Engineer: The surface this nanobody covers is mostly helical, with a stretch of N-terminal loop, and belongs to a four helix bundle protein from Bacteroidota.

Target: MLNLSHKKLIAWQRAIEFLPVLYQLAEKLPNEERYNLVSQMKRAGLSVSNNLAEGSSRKSKLEKNRFFEIACSSLVEIDNCIEASLILKFLSKNDINNAETKLEEMFKLISGLIASNNK

Starting nanobody: QVQLVESGGGVVQPGRSLRLSCAASGSVSNIILMGWYRQAPGKQRELVASIFSINGYTNYADSVKGRFTISRDNSKNTMYLQMNSLKPEDTAVYYCYALEEEDDDEGEMEVTLYWGQGTQVTVSS

Backbone model:
């Protein structure tokens, strides 16, 4: 594994630490959701860290923010998948408490990165 | 494939210490993150501590900061959790986990999450 600068980024570390939480939630979904909500949640989870890494490697702040905005969109997608899972009663409110807290923290961190580049 | 084997759980009195171990075997070269979760009866599994393999950065749950220390011996592919000043609230099954990352042929990140079987820690007078 390369020791690249994005691995020092707090937002990237939180996105990686979130993956075990997200994968555990996905395991609670019924088998018929394997190619639907499960796939979408896992893909969106990986997209957060991938886009943070991609953005951090870019030189211009405009290019950085293109990728950081995709990372934020991926967080919104995860939140929507969790909301759908609650509505369909695949998950309960008790199942998602840790995930909600971590999603909120990541959204604030990435939004802060975007804001700092706009200055 | 990665296999994780936990050890070191047990019954102790409040204020005492325990050290948990998690030995990783198999294809361990691509592990990027290891850590501990715990699950108390009737509660959700919660993060306790994590350690990044390449840079050694650690993270702790607020409830264990200052009392627990995570460390890793890369030569043995073994992770440790030193648990000091144990409280009854620390009673749980402790699960080791590891996150393996590989790039596919297109350079996209693929991840696999591994869990250990769990080890019981009971803190009671």
């Amino acid at each position: 594994m390369l020791n690249l600068s994005h691995k020092k980024l707090i937002a990237w570390q939180r996105a990686i630490e979130f993956l075990p939480v997200l994968y555990q939630l996905a395991e609670k979904l019924p088998n018929e959701e394997r190619y639907n909500l499960v796939s979408q949640m896992k893909r969106a989870g990986l997209s957060v860290s991938n886009n943070l890494a991609e953005g951090s490697s870019r030189k211009s702040k405009l290019e950085k923010n293109r990728f950081f905005e995709i990372a934020c969109s991926s967080l919104v997608e995860i939140d929507n998948c969790i909301e759908a899972s609650l509505i369909l009663k695949f998950l309960s409110k008790n199942d998602i408490n840790n995930a909600e807290t971590k999603l909120e923290e990541m959204f604030k961190l990435i939004s802060g990165l975007i804001a700092s580049n706009n200055k | 494939q990665v296999q994780l084997v936990e050890s070191g759980g047990g019954v102790v009195q409040p204020g005492r210490s325990l050290r948990l171990s998690c030995a990783a075997s198999g294809s361990v070269s691509n592990i990027i993150l290891m850590g501990w979760y715990r699950q108390a009866p009737g509660k959700q599994r919660e993060l306790v501590a994590s350690i990044f393999s390449i840079n050694g950065y650690t993270n702790y749950a607020d409830s264990v900061k200052g009392r627990f220390t995570i460390s890793r011996d890369n030569s043995k592919n073994t992770m440790y959790l030193q648990m000091n000043s144990l409280k009854p609230e620390d009673t749980a099954v402790y699960y080791c986990y590891a996150l393996e990352e590989e790039d596919d042929d297109e350079g996209e990140m693929e991840v696999t999450l591994y869990w250990g079987q769990g080890t019981q820690v009971t803190v009671s007078s």

Analyst: Every structure and effect here is a model's prediction, plausible but unmeasured. Numbering runs sequentially along each chain, without an antibody scheme. Each trial is compared with the template, the best design so far.

Engineer: The first replacement is M109P in CDR3, where methionine grazes target Ile16, Leu46, Ser49 and Asn50. Harmful or helpful?

Analyst: Very harmful, apparently. The model finds no reliable placement for the binder. Proline restricts the backbone and may distort the loop.

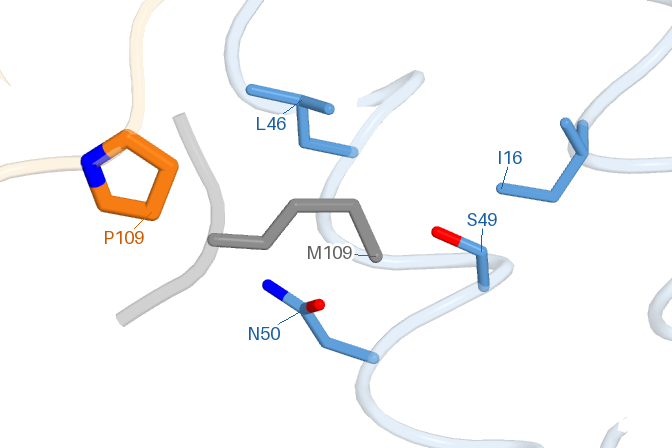
M109P near target Ile16, Leu46, Ser49 and Asn50, with the old side chain gray, the new orange and target residues blue. These views use one predicted model apiece and draw its polar contacts as dashes; only those that persist from model to model count as bonds in the text.

Engineer: In CDR2, Phe52 lies against target Trp12, Gln13, Ile16 and Glu17, and Ile54 against Met1 and Asn3. Your verdict on F52S with I54R: tighter, looser or the same?

Analyst: Much looser, by prediction, with no dependable pose. Serine probably cannot cover the ring's broad patch, though arginine may contribute.

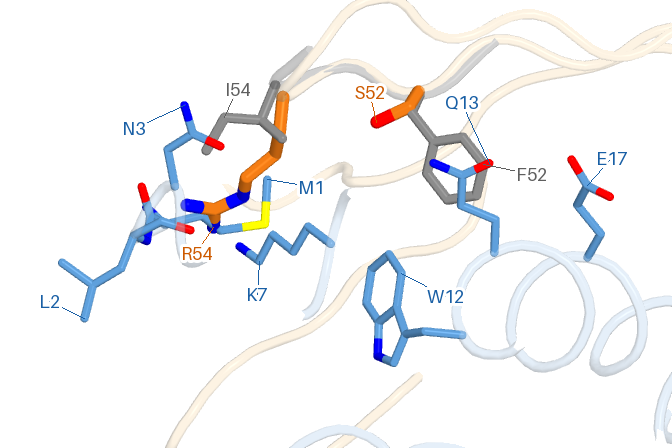
F52S and I54R overlaid on the template pose, near target Asn3, Trp12 and Gln13.

Engineer: CDR3's Asp105 has no steady target contact. Make a call on D105S: keep, cut or indifferent?

Analyst: Indifferent; predicted binding is about flat. Serine makes no steady contact either, and the template stays.

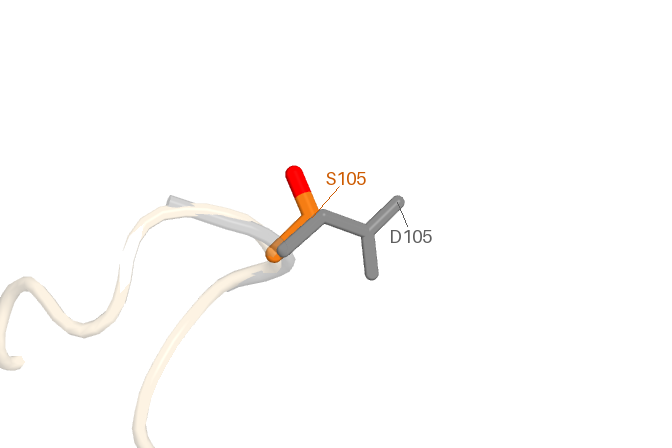
D105S, with no target residue close enough to draw.

Engineer: Also in CDR3, Glu101 brushes target Met1 and Leu113 rests on Pro20. Does E101V with L113M favour or disfavour binding?

Analyst: It strongly disfavours predicted binding, and the pose becomes uncertain. Altered packing over the proline could matter, but this trial cannot separate the replacements.

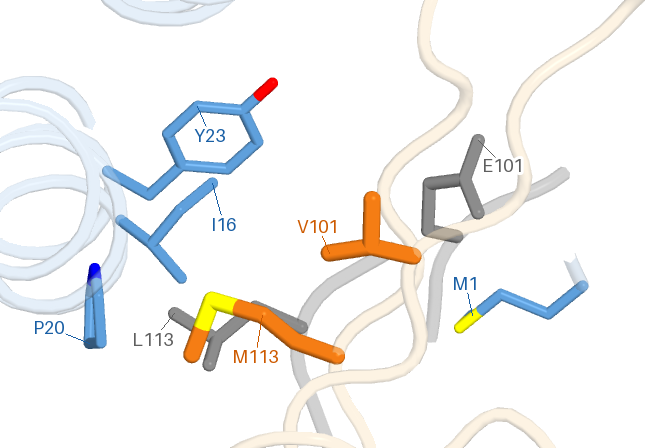
E101V and L113M near target Met1, Ile16, Pro20 and Tyr23.

Engineer: In CDR1, Ile31 skims target Met1, while Leu33 sits against Ile16 and Glu17. Are I31V and L33Q harmful or helpful together?

Analyst: Very harmful, it appears, leaving no credible pose. Polar glutamine may cover the target's isoleucine poorly, though valine's share is unknown.

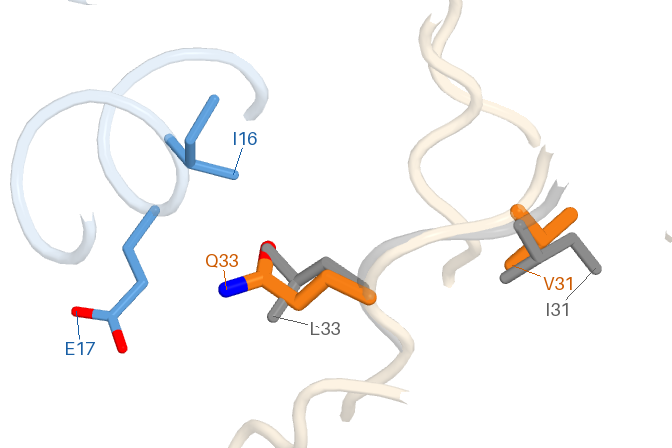
I31V and L33Q overlaid on the template pose, near target Ile16 and Glu17.

Engineer: CDR3's Leu99 leans on target Leu19. Is L99I tighter, looser or the same?

Analyst: Looser, the model says, and it cannot place the binder confidently. Isoleucine is equally greasy but branches nearer the backbone, so shape probably matters.

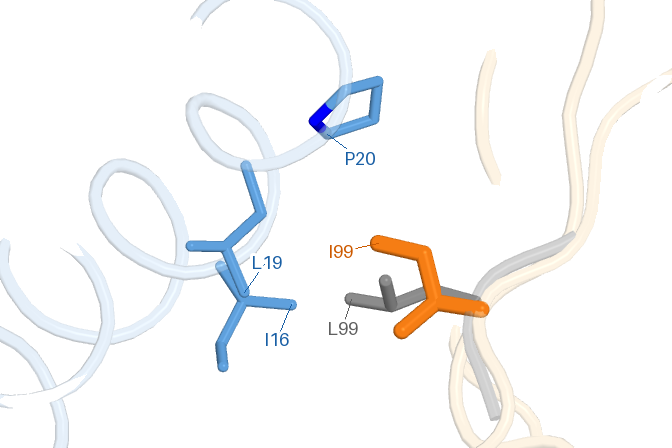
L99I near target Ile16, Leu19 and Pro20.

Engineer: CDR1's Asn30 lacks a steady contact, and CDR2's Ser50 hydrogen-bonds to target Glu17. Your call on N30I with S50Y?

Analyst: Cut; predicted binding worsens sharply, with no settled pose. Tyrosine may be too bulky for serine's place beside the glutamate, although isoleucine could also be responsible.

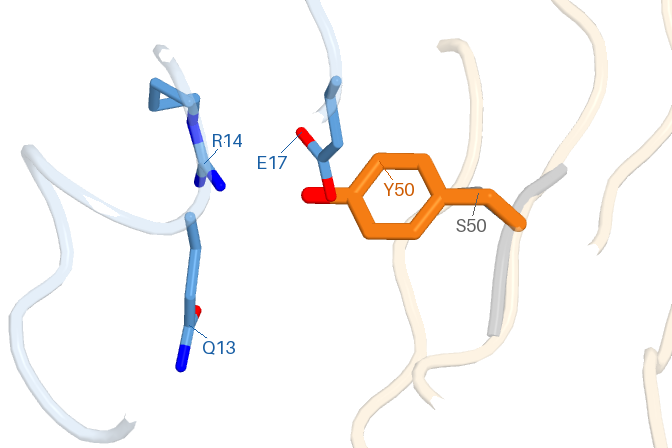
S50Y overlaid on the template pose, near target Gln13, Arg14 and Glu17.

Engineer: Leu33 touches target Ile16 and Glu17, and CDR2's Asn59 packs against and hydrogen-bonds to that glutamate. Comment on L33R with N59S.

Analyst: The pair heavily disfavours modelled binding, and no clear pose emerges. Arginine could pair with glutamate in principle, but may sacrifice nonpolar packing, while serine may fall short of asparagine's reach.

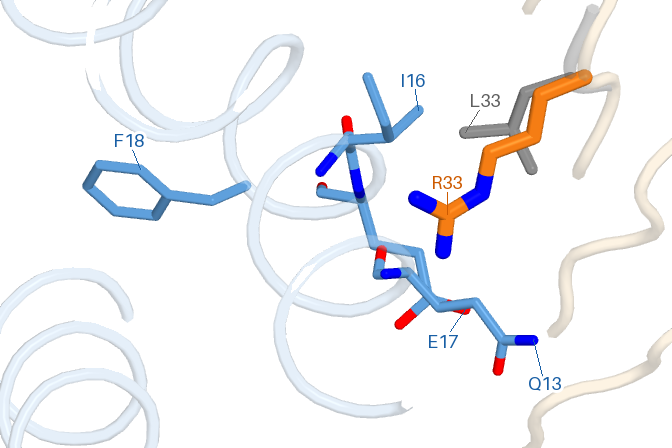
L33R overlaid on the template pose, near target Ile16 and Glu17.

Engineer: Leu33 and Phe52 both cover target Ile16 and Glu17. Do L33G and F52Q harm or help?

Analyst: They harm greatly, apparently, and the binder's position is unresolved. Removing one side chain and making the other polar probably strips their shared hydrophobic patch.

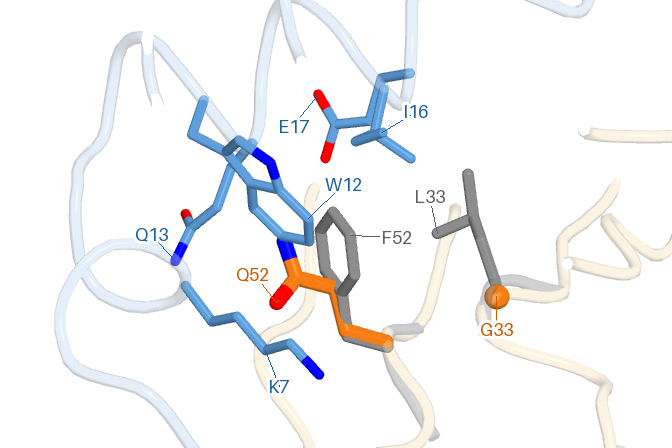
L33G and F52Q overlaid on the template pose, near target Trp12, Ile16 and Glu17.

Engineer: CDR1's Ile32 meets target Met1 and Ile16, and Phe52 reaches Ile16 too. What is the verdict on I32S with F52L?

Analyst: Far looser in the model, without a trustworthy pose. Both replacements shrink the nonpolar surface facing that isoleucine, and either could explain it.

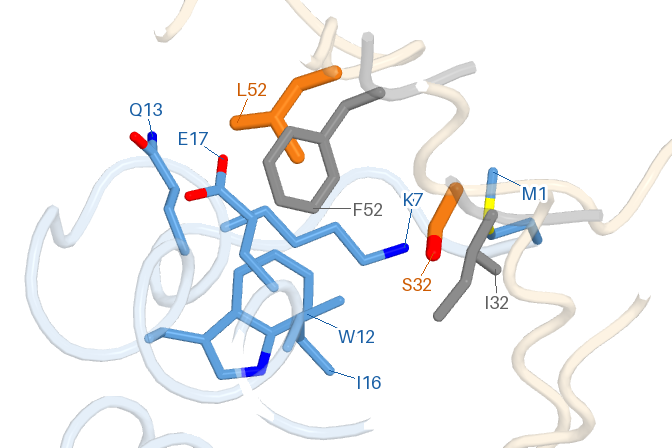
I32S and F52L near target Met1, Trp12 and Ile16.

Engineer: Back to Leu99, against target Leu19. Keep or cut L99Y, or is it indifferent?

Analyst: Cut; expected binding falls steeply, and no pose is convincing. Taken with isoleucine's result, this suggests a space fitted to leucine that a ring would crowd.

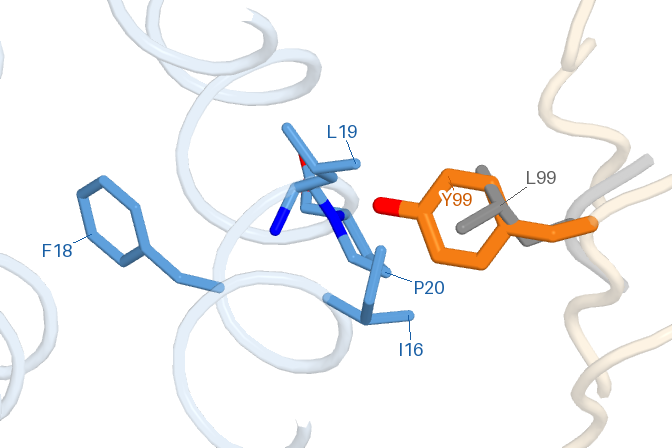
L99Y overlaid on the template pose, near target Ile16, Leu19 and Pro20.

Engineer: Does L113M alone, replacing the leucine on target Pro20, favour or disfavour binding?

Analyst: It disfavours predicted binding, though less than when paired with E101V. The pose is again uncertain. Flexible methionine may fit the proline less snugly than leucine.

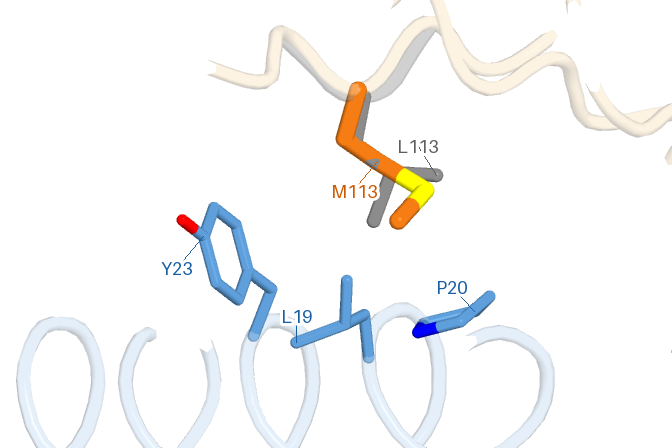
L113M near target Leu19, Pro20 and Tyr23.

Engineer: CDR2's Tyr57 lies on target Lys8 and Gln13. Is Y57S harmful or helpful?

Analyst: Helpful, apparently, and it becomes the template. Serine only grazes Gln13. Binder Met109 now packs against target Leu46, while framework Tyr37 and Gln44 lose their packing on target Val21 and Asp95, respectively. Removing the ring may let the binder settle differently, but the contacts don't clearly explain the gain.

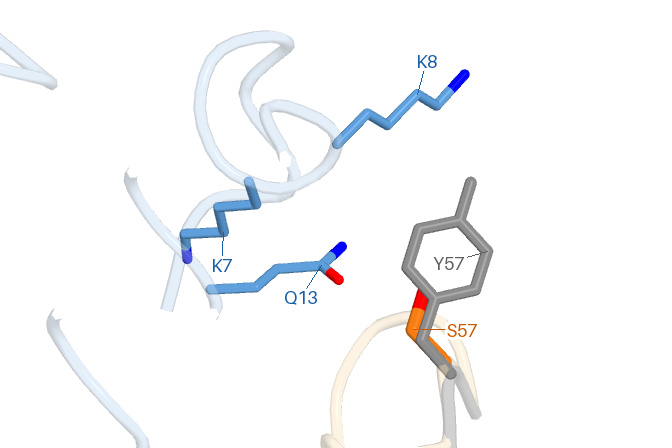
Y57S near target Lys7, Lys8 and Gln13.

Engineer: On that template, Leu33 still touches target Ile16 and Glu17, and Asn59 bonds to the glutamate. Tighter, looser or the same with L33T and N59T?

Analyst: Much looser, as modelled, with no reliable placement. Threonine may be too short for either job. Every replacement of Leu33 has come with a partner, so its own importance remains an inference.

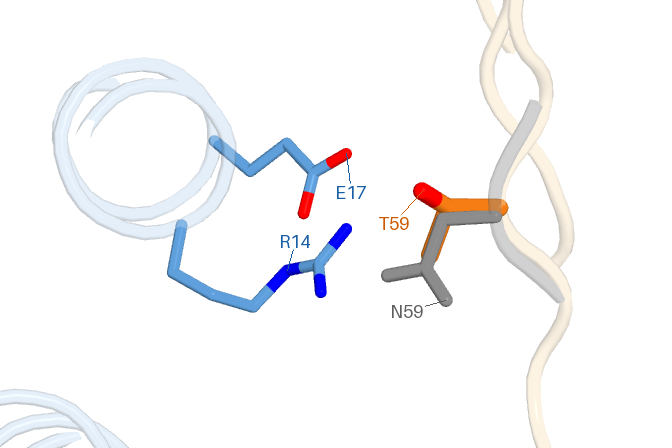
N59T overlaid on the template pose, near target Arg14 and Glu17.

Engineer: In CDR2, Ser53 brushes target Met1, and Ile54 now packs against Asn3. Your call on S53T with I54Q?

Analyst: Keep; predicted binding improves, and both join the template. Thr53 has no steady contact, Gln54 hydrogen-bonds to target Lys7, and binder Ser57 gains a hydrogen bond to target Gln13. An amide plausibly suits this polar edge, though neither replacement is tested alone.

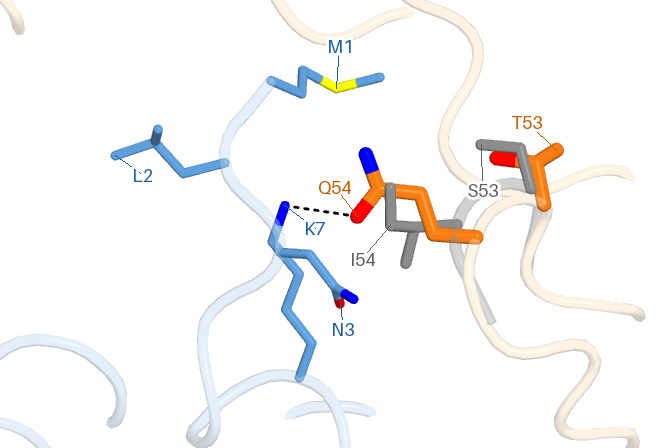
S53T and I54Q near target Met1, Asn3 and Lys7.

Engineer: In CDR3, Glu110 has no steady contact, and Val111 touches target Tyr23 and Leu46. Comment on whether E110D with V111A favours binding or disfavours it.

Analyst: It does neither, by prediction, so the template stays. Ala111 retains Tyr23 but loses Leu46, which Asp110 just brushes. Valine's extra bulk may be dispensable here.

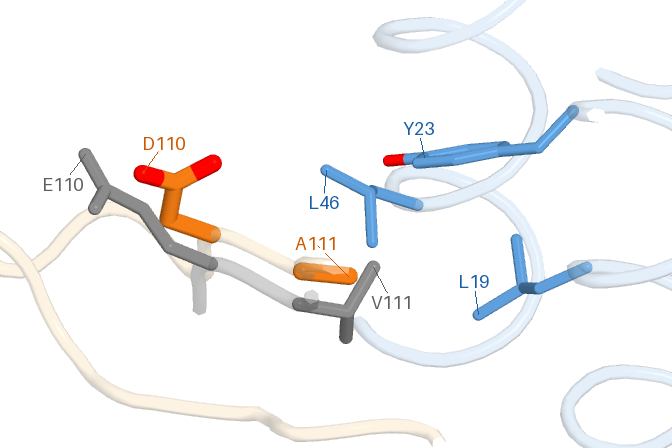
E110D and V111A near target Leu19, Tyr23 and Leu46.

Engineer: Leu99 rests on target Leu19, and Leu113 on Pro20. Is L99M with L113V harmful or helpful?

Analyst: Very harmful, apparently. Yet Met99 reaches target Ile16, Leu19 and Pro20, and Val113 retains Pro20. Binder Tyr37, Gln44 and Asn59 add packing on target Val21, Asp95 and Arg14, respectively, while binder Ile32 loses target Ile16. The contacts don't account for so large a drop; leucine's shape may simply fit better, as the single replacements suggest.

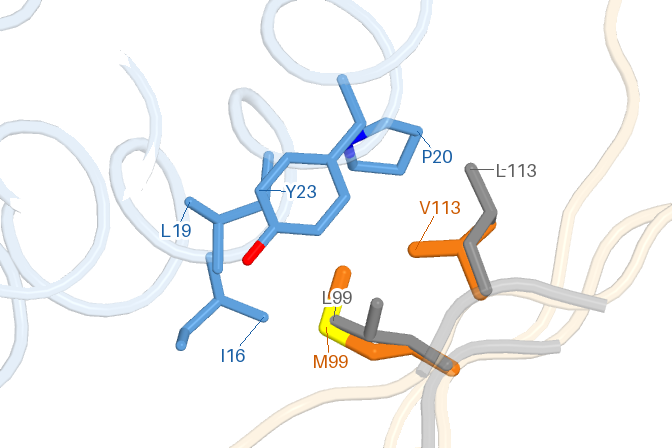
L99M and L113V near target Ile16, Leu19, Pro20 and Tyr23.

Engineer: Neither Glu100 nor Asp103 in CDR3 steadily touches the target. Your verdict on E100Q with D103R?

Analyst: Tighter, the model predicts, and both are carried forward. Gln100 has no steady contact, and Arg103 only skims target Asn50, which explains little. Reducing this very acidic loop's negative charge may help.

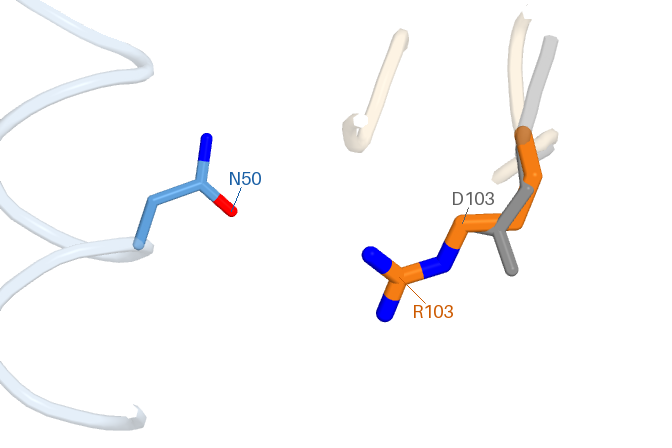
D103R near target Asn50.

Engineer: Which design is best overall?

Analyst: The one combining S53T, I54Q, Y57S, E100Q and D103R. It is predicted to bind far better than the start, with moderate confidence in its interface.

Final nanobody: QVQLVESGGGVVQPGRSLRLSCAASGSVSNIILMGWYRQAPGKQRELVASIFTQNGSTNYADSVKGRFTISRDNSKNTMYLQMNSLKPEDTAVYYCYALQEERDDEGEMEVTLYWGQGTQVTVSS

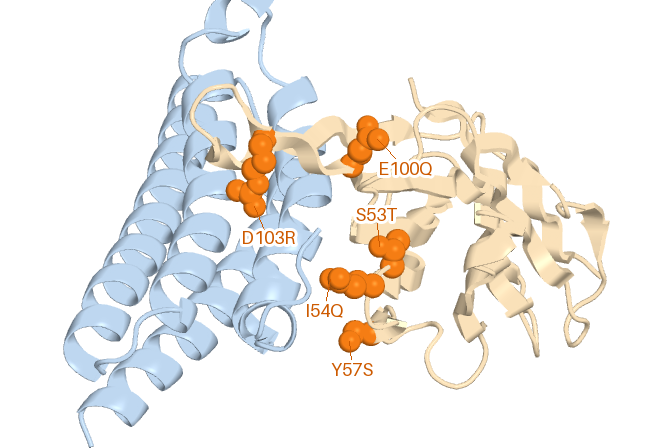
The final complex, with the target pale blue, the binder pale orange and side chains differing from the start as orange spheres.

Engineer: What does this target want from a binder?

Analyst: The predictions favour well-fitted hydrophobic side chains along one helix. Binder Ile32, Leu33 and aromatic Phe52 cover target Ile16, with the ring also reaching Trp12. Binder Leu99 meets target Leu19, and binder Leu113, Tyr37 and Tyr97 surround target Pro20. Evidence is most direct for Leu99 and Leu113, where even conservative single replacements weaken predicted binding.

Around that core, they favour polar groups: binder Asn59 bonding to target Glu17, binder Gln54 to target Lys7, and framework Gln44 to target Lys28 and Asp95. Serine is preferred to tyrosine at binder position 57, and a less acidic CDR3 may help, although D105S alone changes little.

They argue against proline at binder position 109 and against reshaping the two CDR3 leucines. From paired replacements only, they also caution against bulk at 50 and smaller or polar side chains at 32, 33 and 52.